# Fitting an antibody to a LuxR-family regulator

One aspartate stands out in a binding site otherwise rich in arginine. It sits in a loop between helices of our target, a LuxR-family transcriptional regulator from Solirubrobacterales. The binder is an antibody Fv, and all structures and binding outcomes here are computed, not measured.

The target: MLRAVDGTRTALPGGRLAALTPRELEVLRLVTKGDRTARIAQQLGITEPTVKRHLTNLYRRLDVTNRVQAATYYVQHAPAG

The starting design: VH: QVQLVQSGAEVKKPGSSVKVSCKASGGTSIIRSISWVRQAPGQGLEWMGWISTVLRSTNYAQKFQGRVIITADESSNTAYMELNSLKSEDTAVYYCAKPVVKEVDDDDDDILKINYIWGQGTMVTVSS VL: DIVLTQTPLSLPVSLGDQASISCRSSQSLVDSYGDTYLHWYLQKPGQSPKLLIYKVSNRASGVPDRFSGSGSGTDFTLKISRVEAEDLGVYFCSQVSTTFPWTFGAGTKLELK

Backbone model:
């Protein structure tokens, strides 16, 4: 992994999609599509409190505070196609 | 309870460089994103740049492009800001700041309850 | 760069007054998901900034309900219903959009008259 630096690429440890749980990845994918908690809960067959817990955990793990940053992470690490 | 602790004040000559450190301590939080913001005496806040190790990117304000280097070291849980070719107008307090996600809001299902934690600031004085 | 213009730059008040501070953005702060990342900070002398309001209208933990935020698009307002001594200081609006840089208003100094 590359450590982000001005004009220089370096390896970056930790903090990848691979570090998220499978459920966190599914929630993140739906966030990227624009789904909100109620729809995510419906799509995954889980409760809204459970979705909110997964959202809290994934935002904390990614250390981001908005949906666009979270979606950017997903797109950068999602498989092609 | 996460705290950001910065390195101490520095006095520098024009043309030299400064490297300010910002260490996260308390709790289990690892720095994965952080901003650097400065404030000249009696002036407002000026964003310098941001790093995200998970997005593998840095973004610098155009004013500092080419003079600033922001890095993060997860093993020591410390971020750094290096400013080169110092001038007298670089005299300022330099802050690191990062978000802390508290939880997703119960009433608005996609509003994150957040805070921003700021380091205590590092005074850098550039004088002959 | 997104420019945030605060008015007034200085706001003299008496304790107990209502105070209102404006922040105008040079372009819409609504992102592609419909969210608006406009925040308000208070900085007291010798201290780091402290978050008061996030995403336009949401009070940060521990912030009294006499603080309220409102607005949309490009026009935003911070109100203090009854100013107390601990509220004195410099207020900044800021934006952290999907497009860098992160920018701040010039600040509004809330001070006793």

Numbering runs sequentially along each chain, not by an antibody scheme. Binder residues are labelled heavy or light, and the others belong to the target.

That aspartate is Asp63, met by heavy Arg32, Ser33 and Lys98. The long, acidic CDR-H3 reaches across the helix bearing Lys52 and Arg60, while CDR-L1 lies near Arg36 and Val68. Each round is compared with the baseline, the best design so far.

## Round 1: heavy V104L and D110Y

Does this pair compromise binding?

Prediction: Yes, binding is compromised. In CDR-H3, heavy Leu104 keeps valine's packing against Lys52 and Leu55, but not Thr56. Heavy Tyr110 trades a salt bridge to Arg67 for packing and backbone bonds around Arg36, while light Asp35 loses its bridge to Arg36. Weaker charge pairing may be the cost.

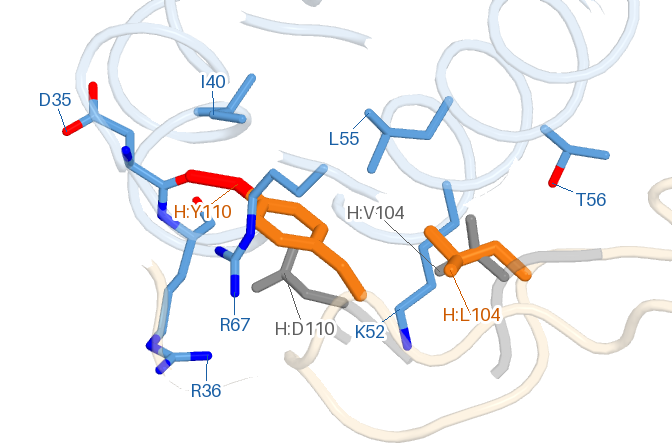
Heavy D110Y and V104L near Arg36, Arg67 and Lys52, with old side chains gray, new ones orange and target residues blue. Only one of the repeated predictions is pictured each time, with dashes for its possible hydrogen bonds; the discussion ignores those that don't recur across predictions.

## Round 2: heavy D106E and light Y33H

What happens to binding in this variant?

Prediction: It likely drops sharply. No reliable pose emerges. In the baseline, heavy Asp106 bonds to Lys52 through its backbone, and light Tyr33 nestles among Thr32, Gly34, Arg67 and Val68. The smaller, more polar histidine may fill that space poorly.

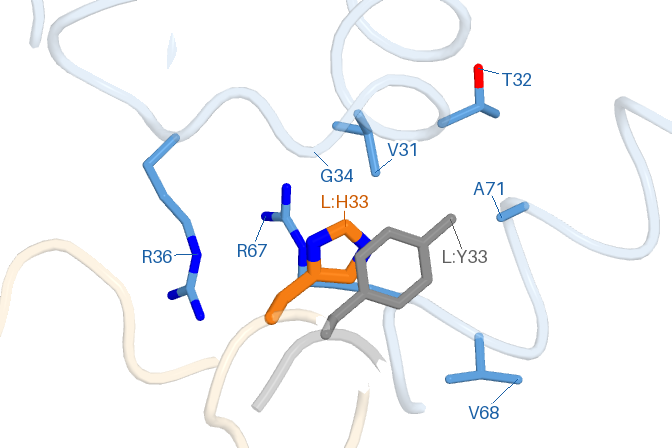
Light Y33H beside Thr32, Arg67 and Val68.

## Round 3: heavy V104F and D109N

Do these mutations affect how the antibody binds?

Prediction: They don't appear to. Heavy Phe104, although bulkier than valine, packs only against Lys52. Heavy Asn109 settles against Thr37 with a backbone hydrogen bond, where aspartate only grazed Arg36. Loss and gain may cancel, and the baseline stays.

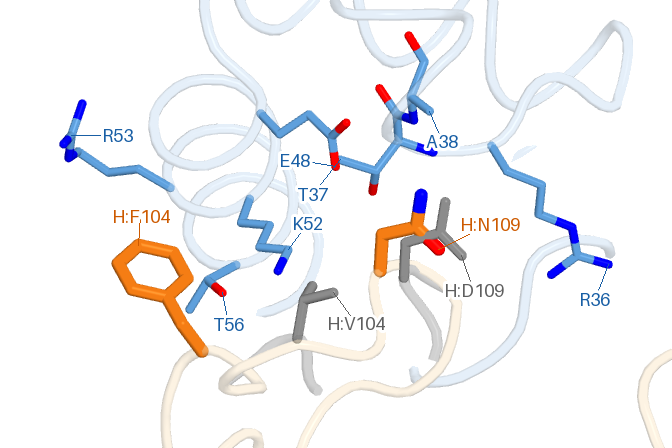
Heavy V104F and D109N near Lys52 and Thr37.

## Round 4: heavy T58M and P99R

How do these changes affect recognition of the target?

Prediction: Recognition suffers badly. The complex cannot be placed with confidence. Heavy Thr58 only brushes Ala4 in the baseline, whereas heavy Pro99 rests on Thr65. Arginine could unsettle the base of CDR-H3, though methionine may share the blame.

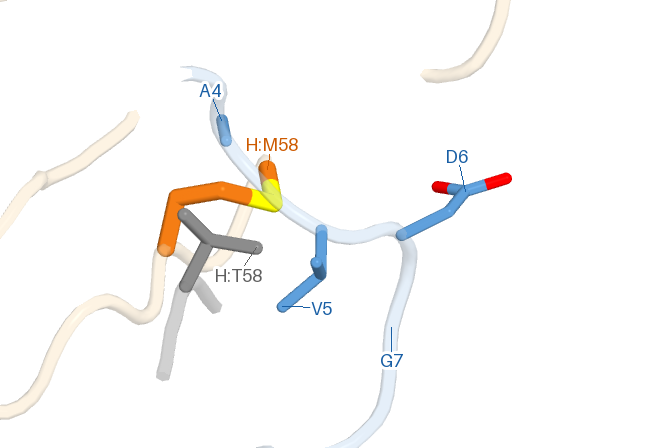
Heavy T58M near Ala4 and Val5.

## Round 5: heavy L55S and L112T

Does replacing these leucines compromise binding?

Prediction: Yes, severely. No dependable pose is found. In the baseline, heavy Leu55 in CDR-H2 lies against Thr72 and Tyr73, and heavy Leu112 in CDR-H3 against Tyr59 and Thr65. Small polar replacements probably leave too little hydrophobic surface to cover these tyrosines.

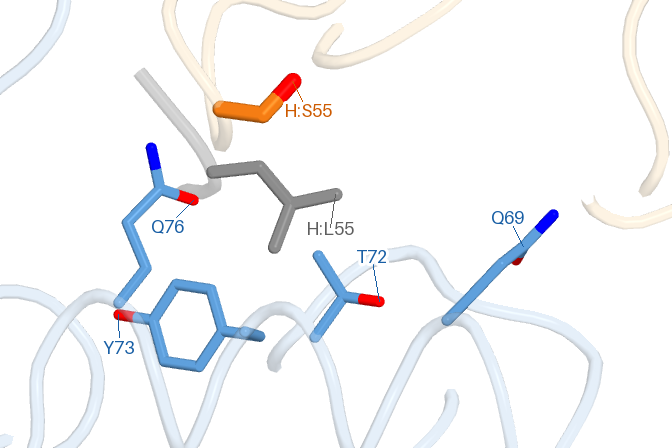
Heavy L55S beside Thr72 and Tyr73.

## Round 6: heavy T53N and K102E

What happens to binding with these substitutions?

Prediction: It likely goes up. Heavy Asn53 makes no lasting contact, where threonine skimmed Leu12, and heavy Glu102 gives up lysine's backbone bond to Arg60. The pose shifts, bringing heavy Val101 onto Thr56 and heavy Leu112 onto Leu55. Negative charge may suit this basic helix, but neither mutation is tested alone. Both enter the baseline.

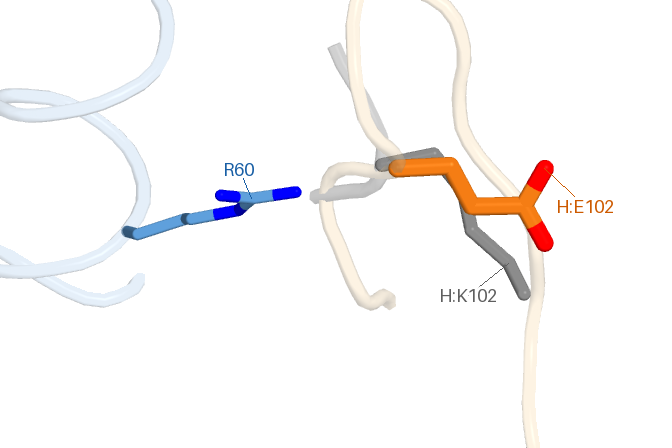
Heavy K102E beside Arg60.

## Round 7: light Y33W and Y37A

Do these CDR-L1 mutations affect binding?

Prediction: They seem to, and binding weakens. Light Trp33 keeps Arg67, Val68 and Ala71 but loses tyrosine's hold on Thr32, Gly34 and Arg36. Light Ala37 no longer reaches Asn66, and light Asp35 loses its bridge to Arg36.

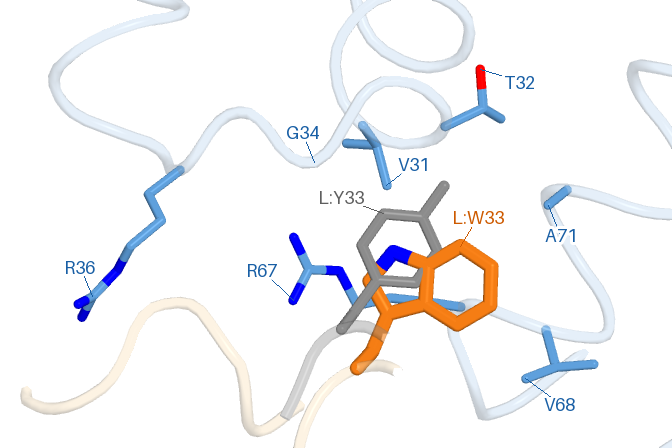
Light Y33W among Thr32, Arg67 and Val68.

## Round 8: heavy V104Y and light Y33W

What does this combination do to recognition?

Prediction: Recognition suffers. In a shifted pose, heavy Tyr104 packs against Lys52 and Leu55, improving on valine's glancing contact. Light Trp33 retains most of tyrosine's packing but again lacks the hydrogen bonds to Thr32 and Arg36. A larger ring apparently cannot make up for them.

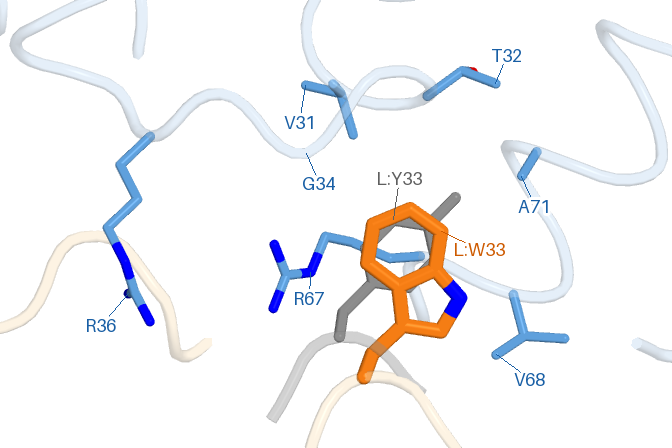
Light Y33W near Thr32, Gly34 and Arg36.

## Round 9: heavy K98W and D109N

Is binding compromised by removing these charges?

Prediction: No, binding is intact. Heavy Trp98 replaces lysine's salt bridge to Asp63 with a hydrogen bond, suggesting that the charge is dispensable. Heavy Asn109 loses only faint contacts with Thr37 and Lys52. Neither mutation is kept.

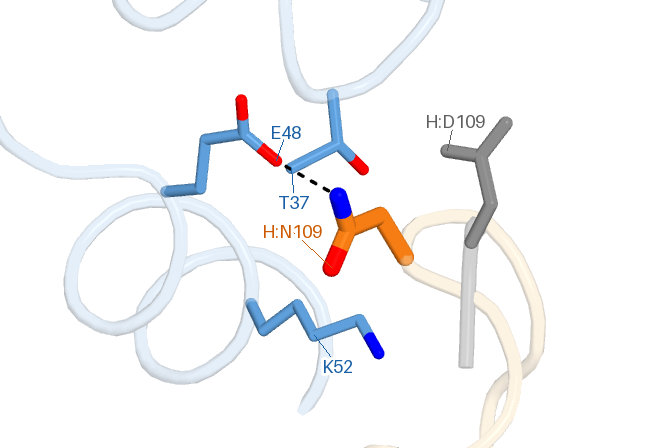
Heavy D109N near Thr37, Glu48 and Lys52.

## Round 10: heavy R32Y and light Y33F

What happens to binding in this double mutant?

Prediction: It likely goes down. Heavy Tyr32 turns a like-charge encounter with Arg16 into a hydrogen bond, but drops arginine's bond to the Arg61 backbone. Light Phe33 packs as tyrosine does, yet has no hydroxyl for the Thr32 backbone. Either missing bond could matter.

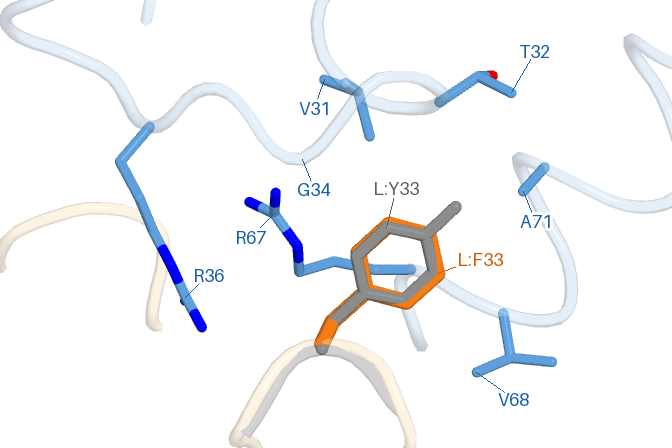
Light Y33F beside Thr32, Arg67 and Val68.

## Round 11: heavy S29F and V104P

Do these substitutions affect how the antibody binds?

Prediction: They seem to, and binding improves. Heavy Pro104 packs against Lys52 and Thr56, which valine only skims in the baseline. Its ring may also stiffen CDR-H3 in a useful shape. Heavy Phe29, like serine, makes no steady contact, though an indirect contribution is possible. Both mutations are carried forward.

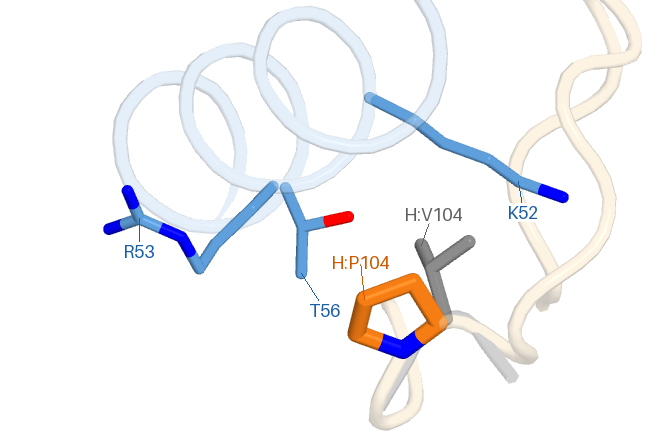
Heavy V104P beside Lys52 and Thr56.

## Round 12: heavy N115V and light T98G

How does recognition respond to this pair?

Prediction: Recognition suffers. Heavy position 115 stays clear of the target either way. In CDR-L3, light Gly98 lacks the side chain that threonine lays against Val68, plausibly loosening this edge. Heavy Glu103 also loses a salt bridge to Arg60.

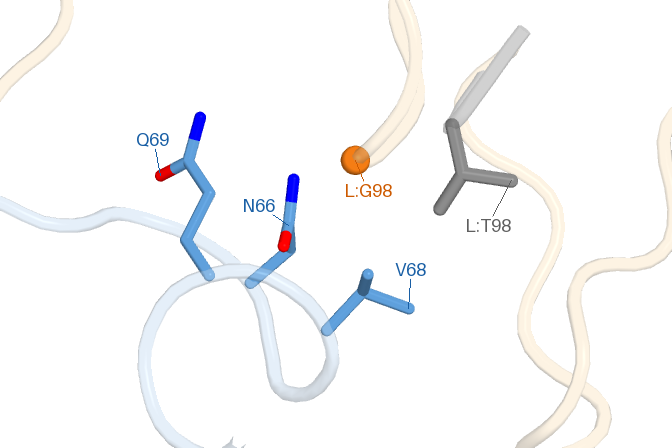
Light T98G near Asn66, Val68 and Gln69.

## Round 13: heavy I31L and N53T

Do these modest changes compromise binding?

Prediction: Yes, binding is compromised. Heavy position 31 still only grazes Asp63, and heavy position 53 still has no steady partner, so direct contacts don't explain it. The pose does shift, costing heavy Leu55 its contacts with Gln69 and Gln76.

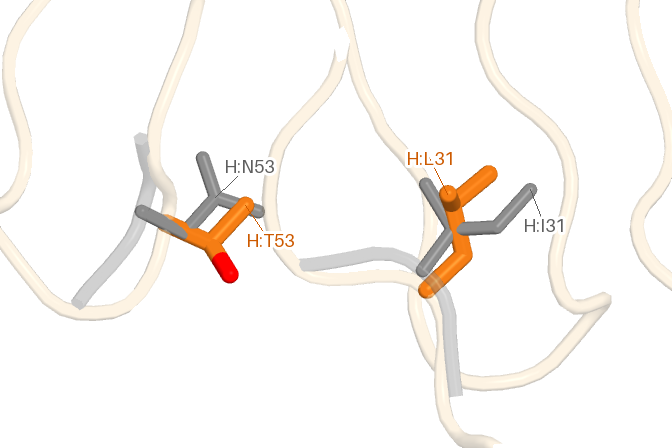
Heavy N53T and I31L, with the old binder laid onto the new pose and no target residue close enough to draw.

## Round 14: light S32A and Y37S

What happens to binding with these smaller side chains?

Prediction: It likely stays put. Light Ala32 loses a faint touch on Val68, and light Ser37 scarcely reaches Asn66, where tyrosine packed. A new hydrogen bond from light Lys55 to the Thr65 backbone may compensate. The baseline is unchanged.

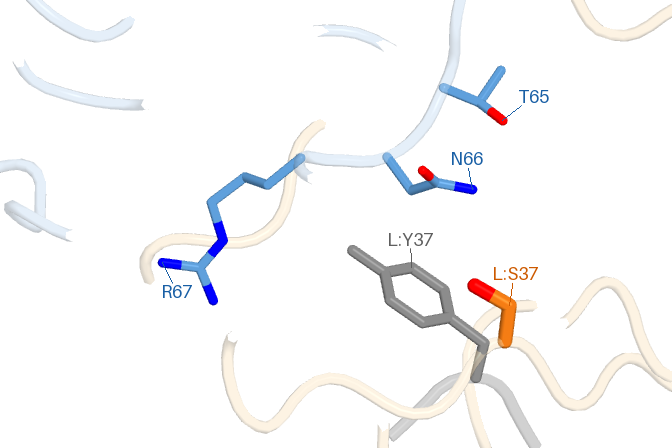
Light Y37S near Thr65, Asn66 and Arg67.

## Round 15: heavy S33R and light D35G

Does this pair affect binding?

Prediction: It seems to, and binding weakens greatly. No convincing pose remains. In the baseline, heavy Ser33 in CDR-H1 hydrogen-bonds to Asp63's side chain and backbone, a close fit that arginine may crowd. Glycine also removes the charge with which light Asp35 bridges Arg36 and Arg67.

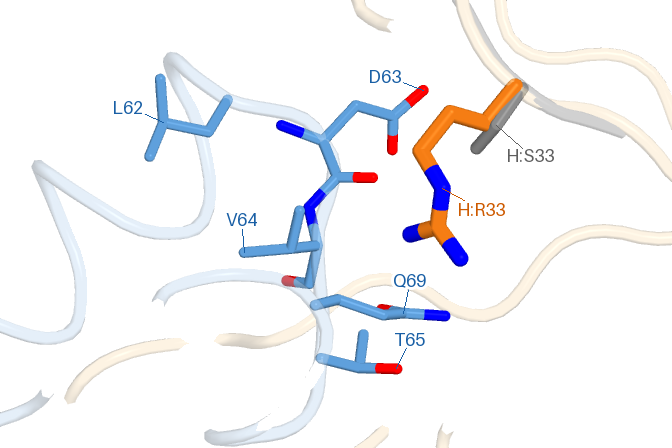
Heavy S33R near Asp63 and Gln69, with the variant laid onto the baseline's pose.

## Round 16: heavy S33R and D110G

What is the effect of this pairing on recognition?

Prediction: Recognition suffers heavily. Heavy Arg33 bonds to Gln69 and the Asp63 backbone, but loses serine's other bonds to Asp63 and forms no salt bridge. Opposite charges alone are apparently not enough. Heavy Gly110 forfeits aspartate's bridges to Arg36 and Arg67, keeping only a backbone bond to Thr37.

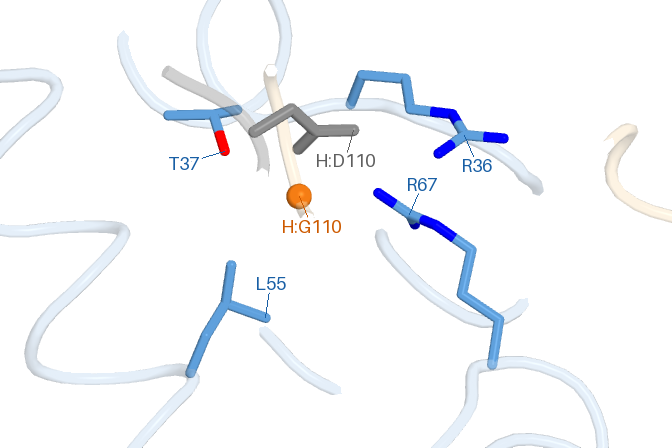
Heavy D110G near Arg36, Thr37 and Arg67.

## Round 17: light Y33D and T99S

Do these mutations compromise binding?

Prediction: Yes, binding is compromised. Light Asp33 touches Val68 and bonds to Arg67 through its backbone, but most of tyrosine's packing is gone and no salt bridge replaces it. Light position 99 has no steady contact either way, making the lost ring the likelier cause.

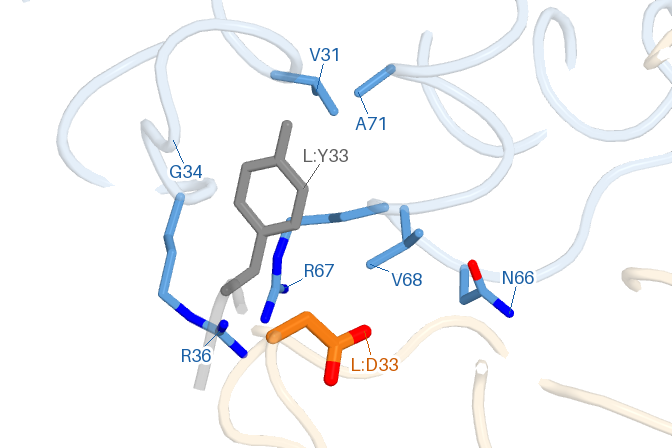
Light Y33D near Arg36, Arg67 and Val68.

## Round 18: heavy N53G and light Y33R

What happens to binding after these swaps?

Prediction: It likely falls steeply. The variant has no trustworthy pose. Arginine would put positive charge beside Arg36 and Arg67, where light Tyr33 normally packs. Heavy Asn53 has no steady contact to lose, although glycine could loosen CDR-H2.

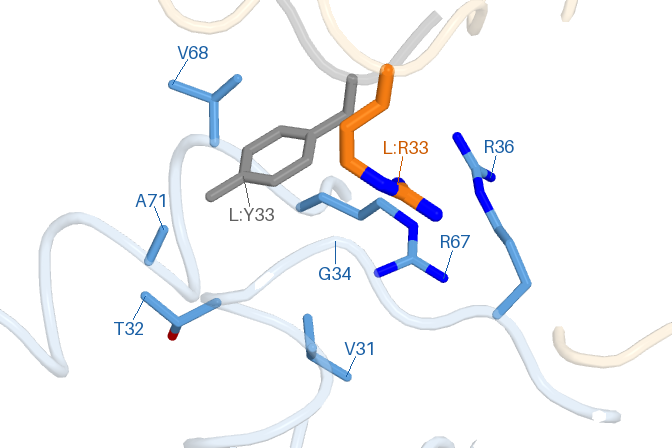
Light Y33R near Arg36 and Arg67, with the variant laid onto the baseline's pose.

## What this target wants

The best design comes from round 11 and carries heavy S29F, T53N, K102E and V104P. It is predicted to bind far better than the start, with moderate confidence in the modelled interface.

The final design: VH: QVQLVQSGAEVKKPGSSVKVSCKASGGTFIIRSISWVRQAPGQGLEWMGWISNVLRSTNYAQKFQGRVIITADESSNTAYMELNSLKSEDTAVYYCAKPVVEEPDDDDDDILKINYIWGQGTMVTVSS VL: DIVLTQTPLSLPVSLGDQASISCRSSQSLVDSYGDTYLHWYLQKPGQSPKLLIYKVSNRASGVPDRFSGSGSGTDFTLKISRVEAEDLGVYFCSQVSTTFPWTFGAGTKLELK

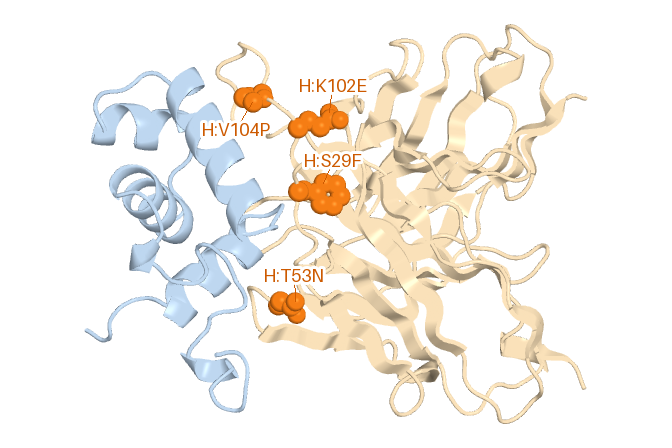
The final complex, with the target pale blue, the binder pale orange and side chains that differ from the start as orange spheres.

Because mutations come in pairs, individual preferences are inferences. The predictions favor tyrosine at light 33, offering a ring for Arg67 and Val68 and a hydroxyl for Thr32. Every variant replacing it fares worse. They also favor small, polar heavy Ser33 against Asp63, backed by heavy Arg32.

The target's basic patches appear to want acids: heavy Asp110 and light Asp35 at Arg36 and Arg67, heavy Glu103 at Arg60, and heavy Asp109 at Lys52. Its tyrosines suit hydrophobic partners, with heavy Val54 and Leu55 on Tyr73 and heavy Leu112 on Tyr59. Compact packing from heavy Pro99, heavy Pro104 and light Thr98 completes the fit.

The predictions argue against arginine at position 33 of either chain, small polar replacements for those leucines, and removing the acids that face Arg36 and Arg67.